# A nanobody against a DUF5611 protein

The target is a DUF5611 domain-containing protein from the archaeal order Methanomicrobiales, and the sequence used may be one domain of it. The site spans a mostly helical surface and the neighbouring strands and loops.

Target sequence: MQEYPIKRGLTKDLETRAVSELKNCFGVAPEKTGKGYRIAFGALKRLDVIIGAGGKTVTIDTESDLSATDVVIIDTNKRFRKFLDAVTGFSTKERVKRAKSAAEG

Starting nanobody: EVQLVESGGGLVEAGGSLRLSCVASGLALILYPLAWFRQVPGQEREFVSHIALGGSSTYYADSVKGRFTISRDNAKNAMYLQMNELKPDDTAVYYCAATEGVDLNPEDPDDYQFWGQGTQVTVSS

The two are predicted to dock like this:
Amino acid sequence: MQEYPIKRGLTKDLETRAVSELKNCFGVAPEKTGKGYRIAFGALKRLDVIIGAGGKTVTIDTESDLSATDVVIIDTNKRFRKFLDAVTGFSTKERVKRAKSAAEG
Amino acid sequence: EVQLVESGGGLVEAGGSLRLSCVASGLALILYPLAWFRQVPGQEREFVSHIALGGSSTYYADSVKGRFTISRDNAKNAMYLQMNELKPDDTAVYYCAATEGVDLNPEDPDDYQFWGQGTQVTVSS
């Protein structure tokens, strides 16, 4: 599982935004799970989106579809990055930079 | 929790070979561009090799080109580095790394968000 922080100012509507962006980015309606939401799409047999307390984080857990072709893998990555951008309020570059800073302390 | 775990390091004579492995848990490597970096104590991490999303496009630092081969095995959730014709200058701690970004600089360690703990490679002369 990978935890992503939510940009200040976007925490209030995290759950609603996560649901709408799963539909928008992947084109599939998510299934409600006990802790969040689930889809299957492309190179992912399973993408779980878990809503953190106070809307301050989202946690991502994934399982691969090993039958996926390179074209499907590339498309799935593009949609996944768009989803994270929209939900977290941080770009891919910003998320990478923030993850590195957190690991270093 | 995401973990990248390197293995296969060790002591080898110059001219020898080693195969490094990087196995992931908590992260499906199929969705991530991957790289190897190496570091000598007191120096910055040095780019070694990169394998693009979707598996077949590879890129190498000039110092290892023709001697090292990067590959991945999505079924095993693993990446590999085959190192041939090893030289004393290849002595370093080797790290595997992953990033979600496909339009970032593959040679810049600041563009990678997931890192292993490293495995020591020592090449004796």

Numbering runs sequentially along each chain and follows no antibody scheme. All structures and binding effects here come from computation, and none is measured. Each mutant is built on the running best, initially the starting nanobody. Edits always refer to the binder.

## CDR1 and CDR3 along the helices

The L31H + D111Y mutant is predicted to engage the target less strongly than the running best. In CDR1, L31 packs against target L44, T76 and N77. H31 shifts toward target A43 and S64, hydrogen bonding to the serine but giving up the packing on T76. In CDR3, Y111 rests on target K93 where D111 formed a salt bridge. The binder's N-terminus also loses contacts, so the cost has several possible sources.

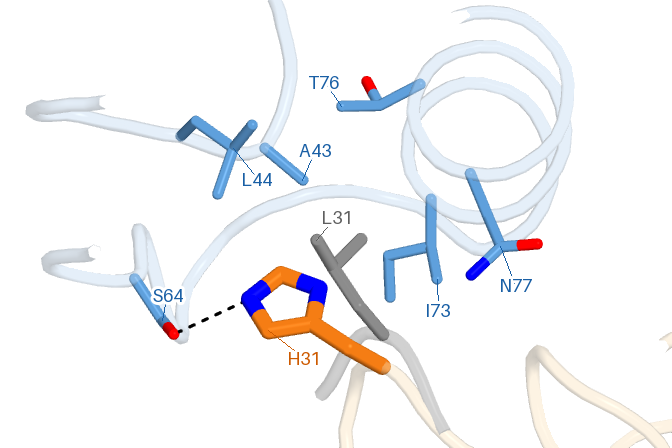
L31H near target A43, L44, S64, T76 and N77, with the old side chain gray, the new one orange and target residues blue. Only one of the repeated predictions is pictured each time, with dashes for its possible hydrogen bonds; the text counts only contacts that most of the models share.

With I30K + E100Y, the binder is expected to associate far less readily than the running best, and no reliable pose emerges. Binder I30 normally lies against target S64 and I73, while E100 pairs with target R95. Putting a charge beside an isoleucine and removing a salt bridge could each be costly.

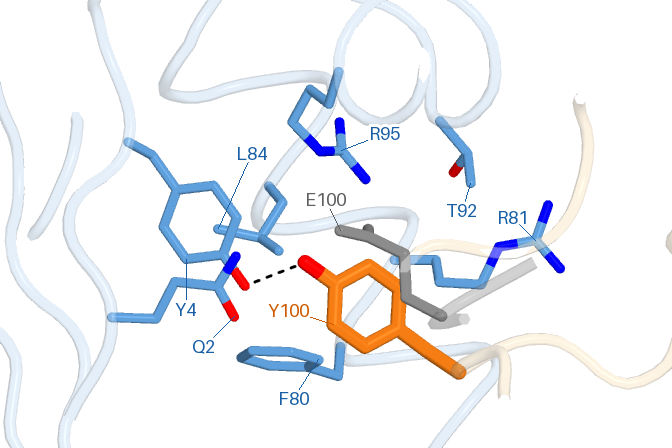
E100Y among target F80, R81, T92 and R95.

G26Y + L31D + G54K + G101D, compared with the running best, produces far looser predicted binding, without a dependable pose. Three flexible glycines gain side chains, one in each CDR. Aspartate in place of the well-packed L31 is a plausible culprit, since burying a charge is expensive, but the four edits cannot be separated.

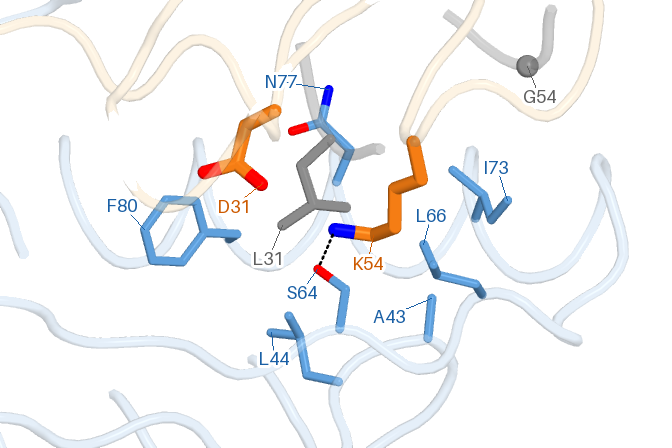
L31D and G54K with target L44, L66, I73, N77 and F80.

## The CDR3 edge at target K100

The next mutant is L104F + D110E, modelled as a looser binder than the running best. E110 keeps the salt bridge that D110 makes with target K100. F104, however, loses the leucine's packing on target K93, and binder D111 and E100 shed contacts too. The aromatic ring may fit this part of CDR3 poorly.

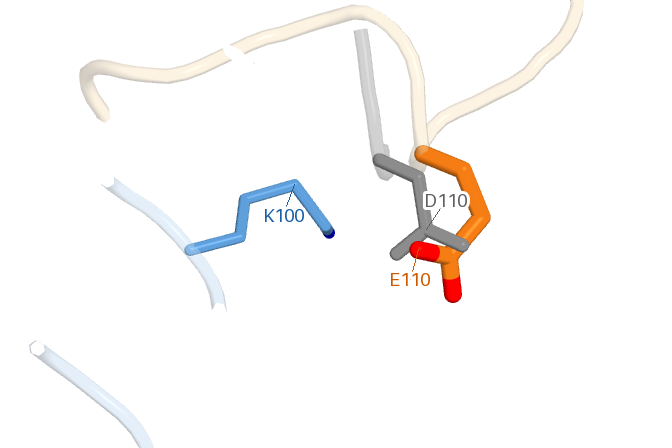
D110E beside target K100.

The I30W + D110V mutant is predicted to engage the target less strongly than the running best. W30 keeps the isoleucine's partners, reaches target A43 and L44, and hydrogen bonds to S64, but binder L31 loses its packing on L44. V110 cannot form a salt bridge with target K100. The new contacts apparently fail to repay these losses.

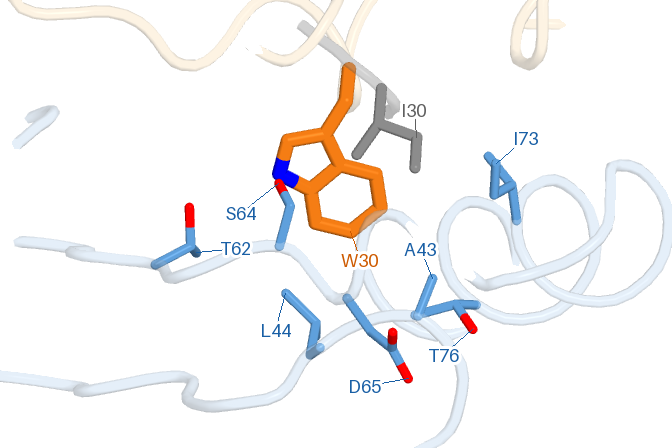
I30W against target A43, L44, S64 and I73.

Carrying G26R + I30V + L53T + D110Y, the binder is expected to associate far less readily than the running best, and its position is uncertain. The edits shrink both I30 and CDR2's L53, which covers target I73, I74 and N77. They also remove the partner of target K100 and replace a glycine whose backbone bonds to target M1. Reduced hydrophobic packing is one possible explanation.

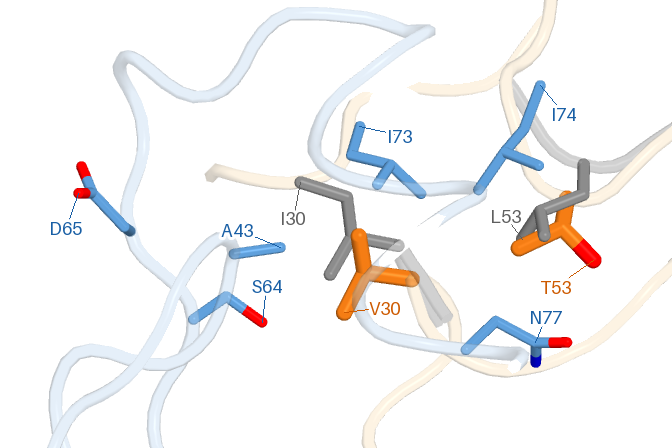
L53T and I30V near target S64, I73, I74 and N77.

A28H + D110E gives looser computed binding than the running best. In CDR1, A28 only grazes the target, whereas H28 packs on target T62 and bonds to its backbone. Meanwhile, binder L31 leaves target T76, the binder's N-terminus loses contacts, and E110 makes no salt bridge with target K100. The histidine may nudge CDR1 out of place.

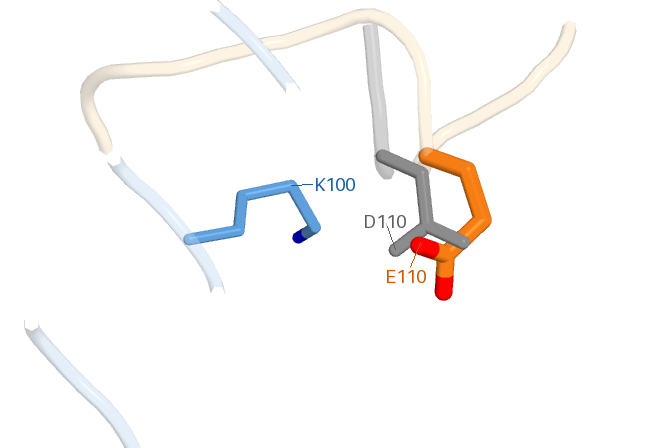
D110E and target K100 in the A28H + D110E mutant.

G54E + D110E is evaluated next, and the result is a looser predicted binder than the running best. E110 retains the salt bridge here. E54 presses against target D70, which the glycine only brushed, and neighbouring L53 loses target I73. Repulsion between the acids may contribute, although D110E is common to three mutants with weaker predictions and is never tested alone.

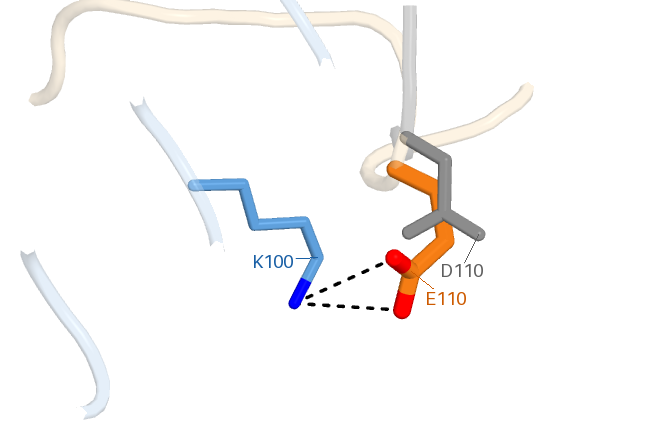
D110E and target K100 in the G54E + D110E mutant.

## CDR2 and the middle of CDR3

The L53I + P109H mutant is predicted to engage the target about as strongly as the running best. I53 keeps the leucine's packing on target I74 and N77 but not I73. H109 just reaches target K100, where the proline had no stable contact. Position 53 seems to tolerate a similar hydrophobic shape. Neither edit is kept.

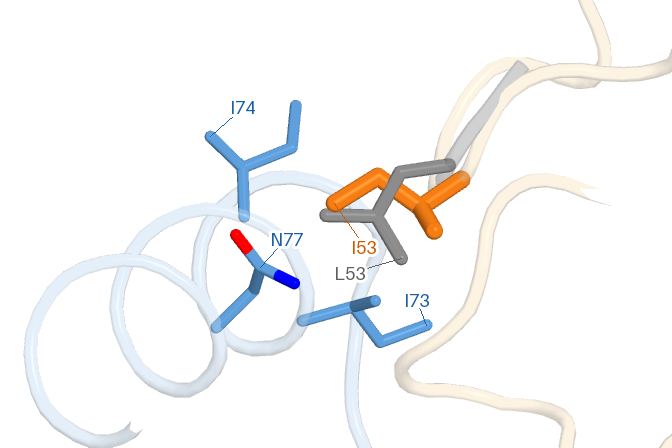
L53I beside target I73, I74 and N77.

With E100K + G101L, the binder is expected to associate far less readily than the running best, and no trustworthy pose is found. The edits reverse the charge facing target R95 and add bulk where glycine sat near target R81 and T92. Both mutants that replace E100 fare very poorly, suggesting that this basic patch needs the acid, though each carries another edit.

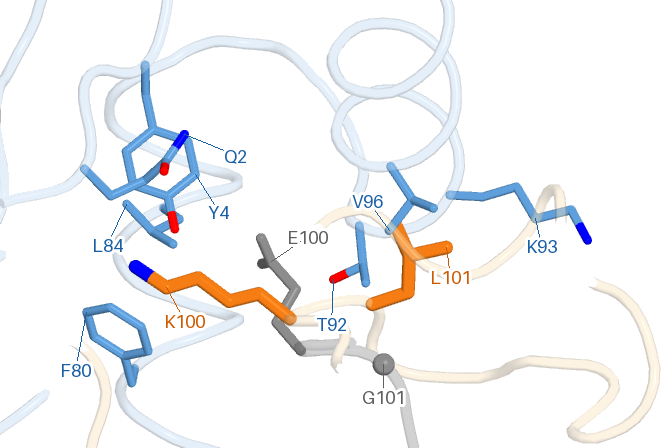
E100K and G101L laid onto the earlier design's pose, near target F80, T92, K93 and V96.

Relative to the running best, G26P + G54A + L104F + F114W produces looser predicted binding. A54 adds packing on target D70, I73 and I74, and framework-adjacent W114 contacts target Q2 as F114 did. P26 trades the glycine's backbone hydrogen bond with target M1 for packing, and F104 again loses target K93. These losses, with weaker contact at the binder's N-terminus, may outweigh the gains.

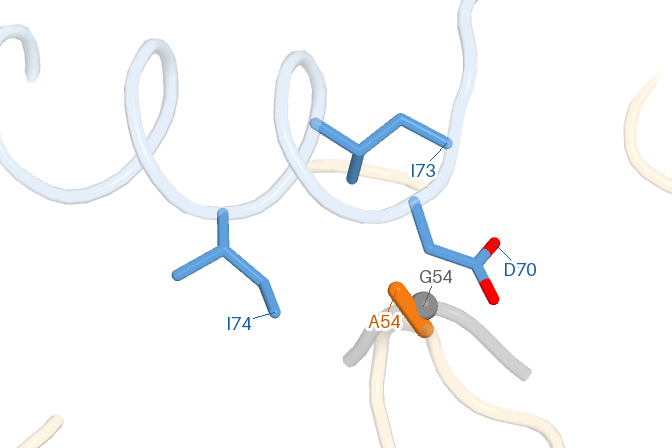
G54A against target D70, I73 and I74.

The mutant V102S + D111Q is modelled as about as tight a binder as the running best. S102 hydrogen bonds to target R81, which the valine scarcely reached, while Q111 gives up the salt bridge with target K93. The changes may cancel, or both may matter little. Neither is carried forward.

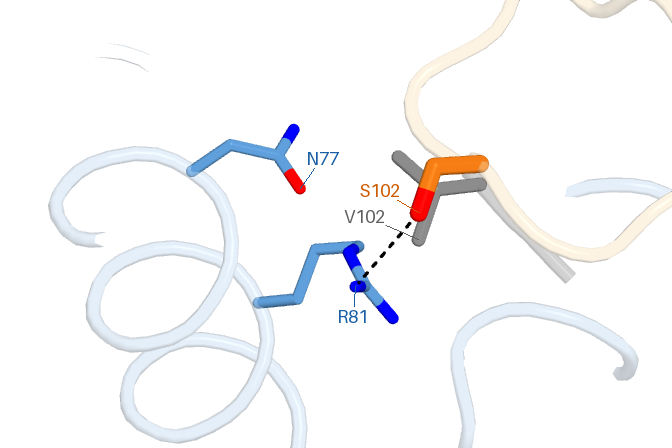
V102S near target N77 and R81.

The G101D + V102T mutant is predicted to engage the target far more strongly than the running best, and takes its place. Where glycine made only glancing contact, D101 packs on target T92 and K93 and takes over the K93 salt bridge from binder D111. T102 hydrogen bonds to target R81, binder D103 gains a backbone hydrogen bond to target K93, and binder L31 reaches target F80.

Acidic and hydroxyl groups plausibly suit this basic surface. Serine made a similar bond to R81 without a net gain, which points toward D101, but the pair is never split. G101D also appeared in the poorly predicted mutant containing L31D, so it evidently cannot offset every other change.

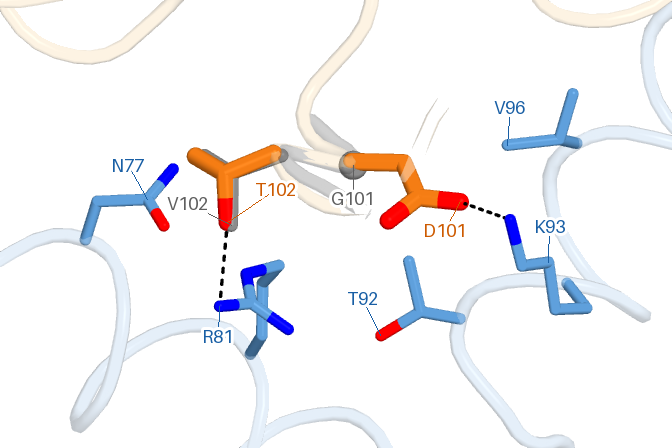
G101D and V102T with target N77, R81, T92, K93 and V96.

## The rim around target T62, D70 and V96

With A28S + G55S + S56G + Q113A, the binder is expected to associate more readily than the running best, and all four edits are carried forward. S28 turns a marginal contact into a hydrogen bond with target T62. In CDR2, S55 hydrogen bonds to target D70 where the glycine had no stable contact, while G56 gives up only a faint one. In CDR3, A113 keeps the glutamine's packing on target V96 but loses A99. The serines probably help by adding polar contacts with little bulk, though no edit is isolated.

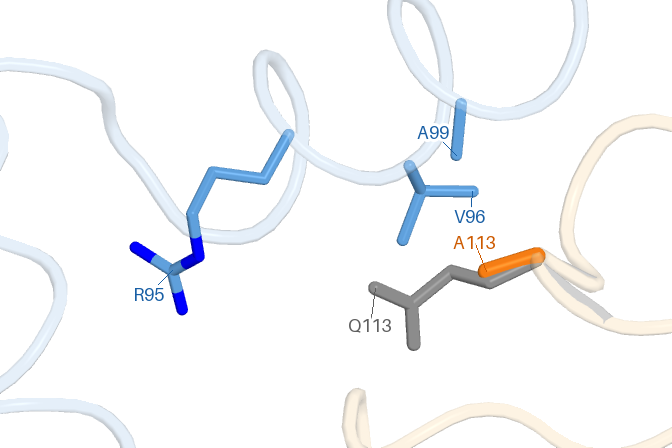
Q113A beside target R95, V96 and A99.

G26S + L31P + L53Q + T99V, set against the running best, produces far looser predicted binding and no convincing pose. G26 and T99 lie only lightly on the target, but both leucines are well packed. Proline constrains the backbone where L31 hydrogen bonds to target N77, and glutamine brings a polar group to target I73 and I74. These two edits are the likelier causes.

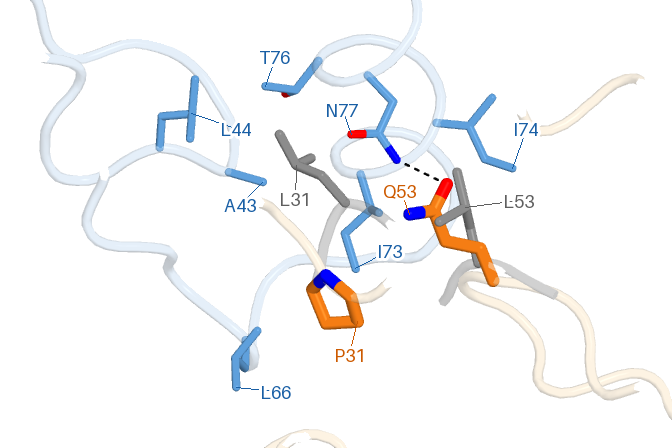
L31P and L53Q among target L44, I73, I74, T76 and N77.

The S28H + D111Y mutant is modelled as a far looser binder than the running best. H28 replaces the serine's hydrogen bond to target T62 with packing and a bond to its backbone. Binder I30 loses target S64, and binder L31 loses T76, echoing the earlier H28 mutant. Y111, like the aspartate it replaces, has little contact. A displaced CDR1 may contribute, but the contacts do not fully explain so large a drop.

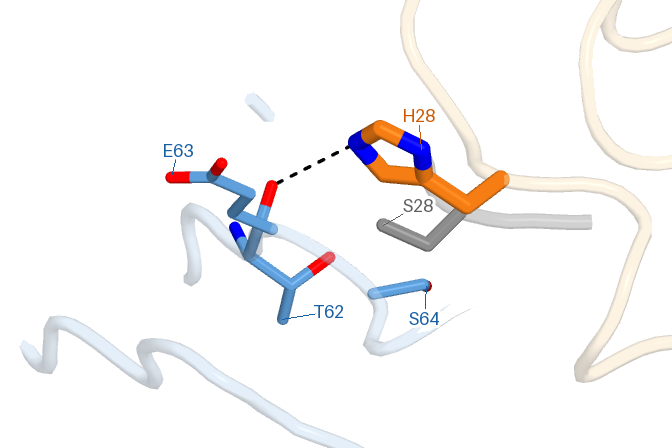
S28H near target T62, E63 and S64.

## What the target wants

The best design overall carries A28S + G55S + S56G + G101D + V102T + Q113A. It is predicted to bind far more strongly than the starting nanobody, with a confidently modelled interface.

Final nanobody: EVQLVESGGGLVEAGGSLRLSCVASGLSLILYPLAWFRQVPGQEREFVSHIALGSGSTYYADSVKGRFTISRDNAKNAMYLQMNELKPDDTAVYYCAATEDTDLNPEDPDDYAFWGQGTQVTVSS

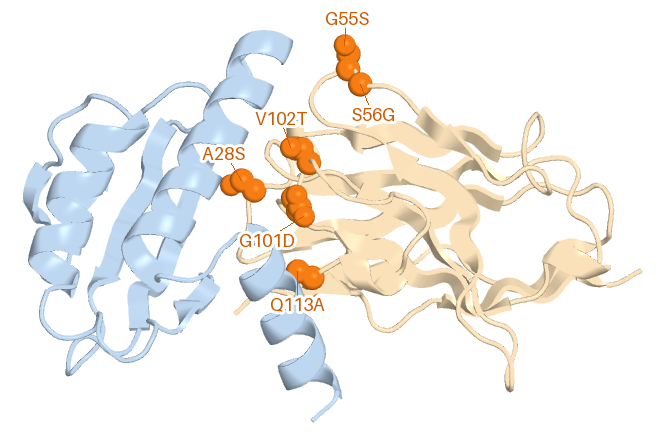
The whole final complex, with the target pale blue, the binder pale orange and side chains that differ from the start as orange spheres.

The predictions favor medium-sized aliphatic side chains at binder positions 30, 31 and 53, covering target L44, I73, I74, T76, N77 and F80. In CDR3, they favor acids facing basic residues: binder E100 at target R95, D101 at K93 and D110 at K100. Small hydroxyl side chains suit binder positions 28, 55 and 102, opposite target T62, D70 and R81. The binder's N-terminus and F114 complete the interface at target M1 and Q2.

The predictions disfavor charged or polar replacements in the hydrophobic patch, proline at binder position 31, loss of the acid at 100, and bulky rings at 28, 30 or 104. Every mutant has several edits, so these preferences are inferences from combinations.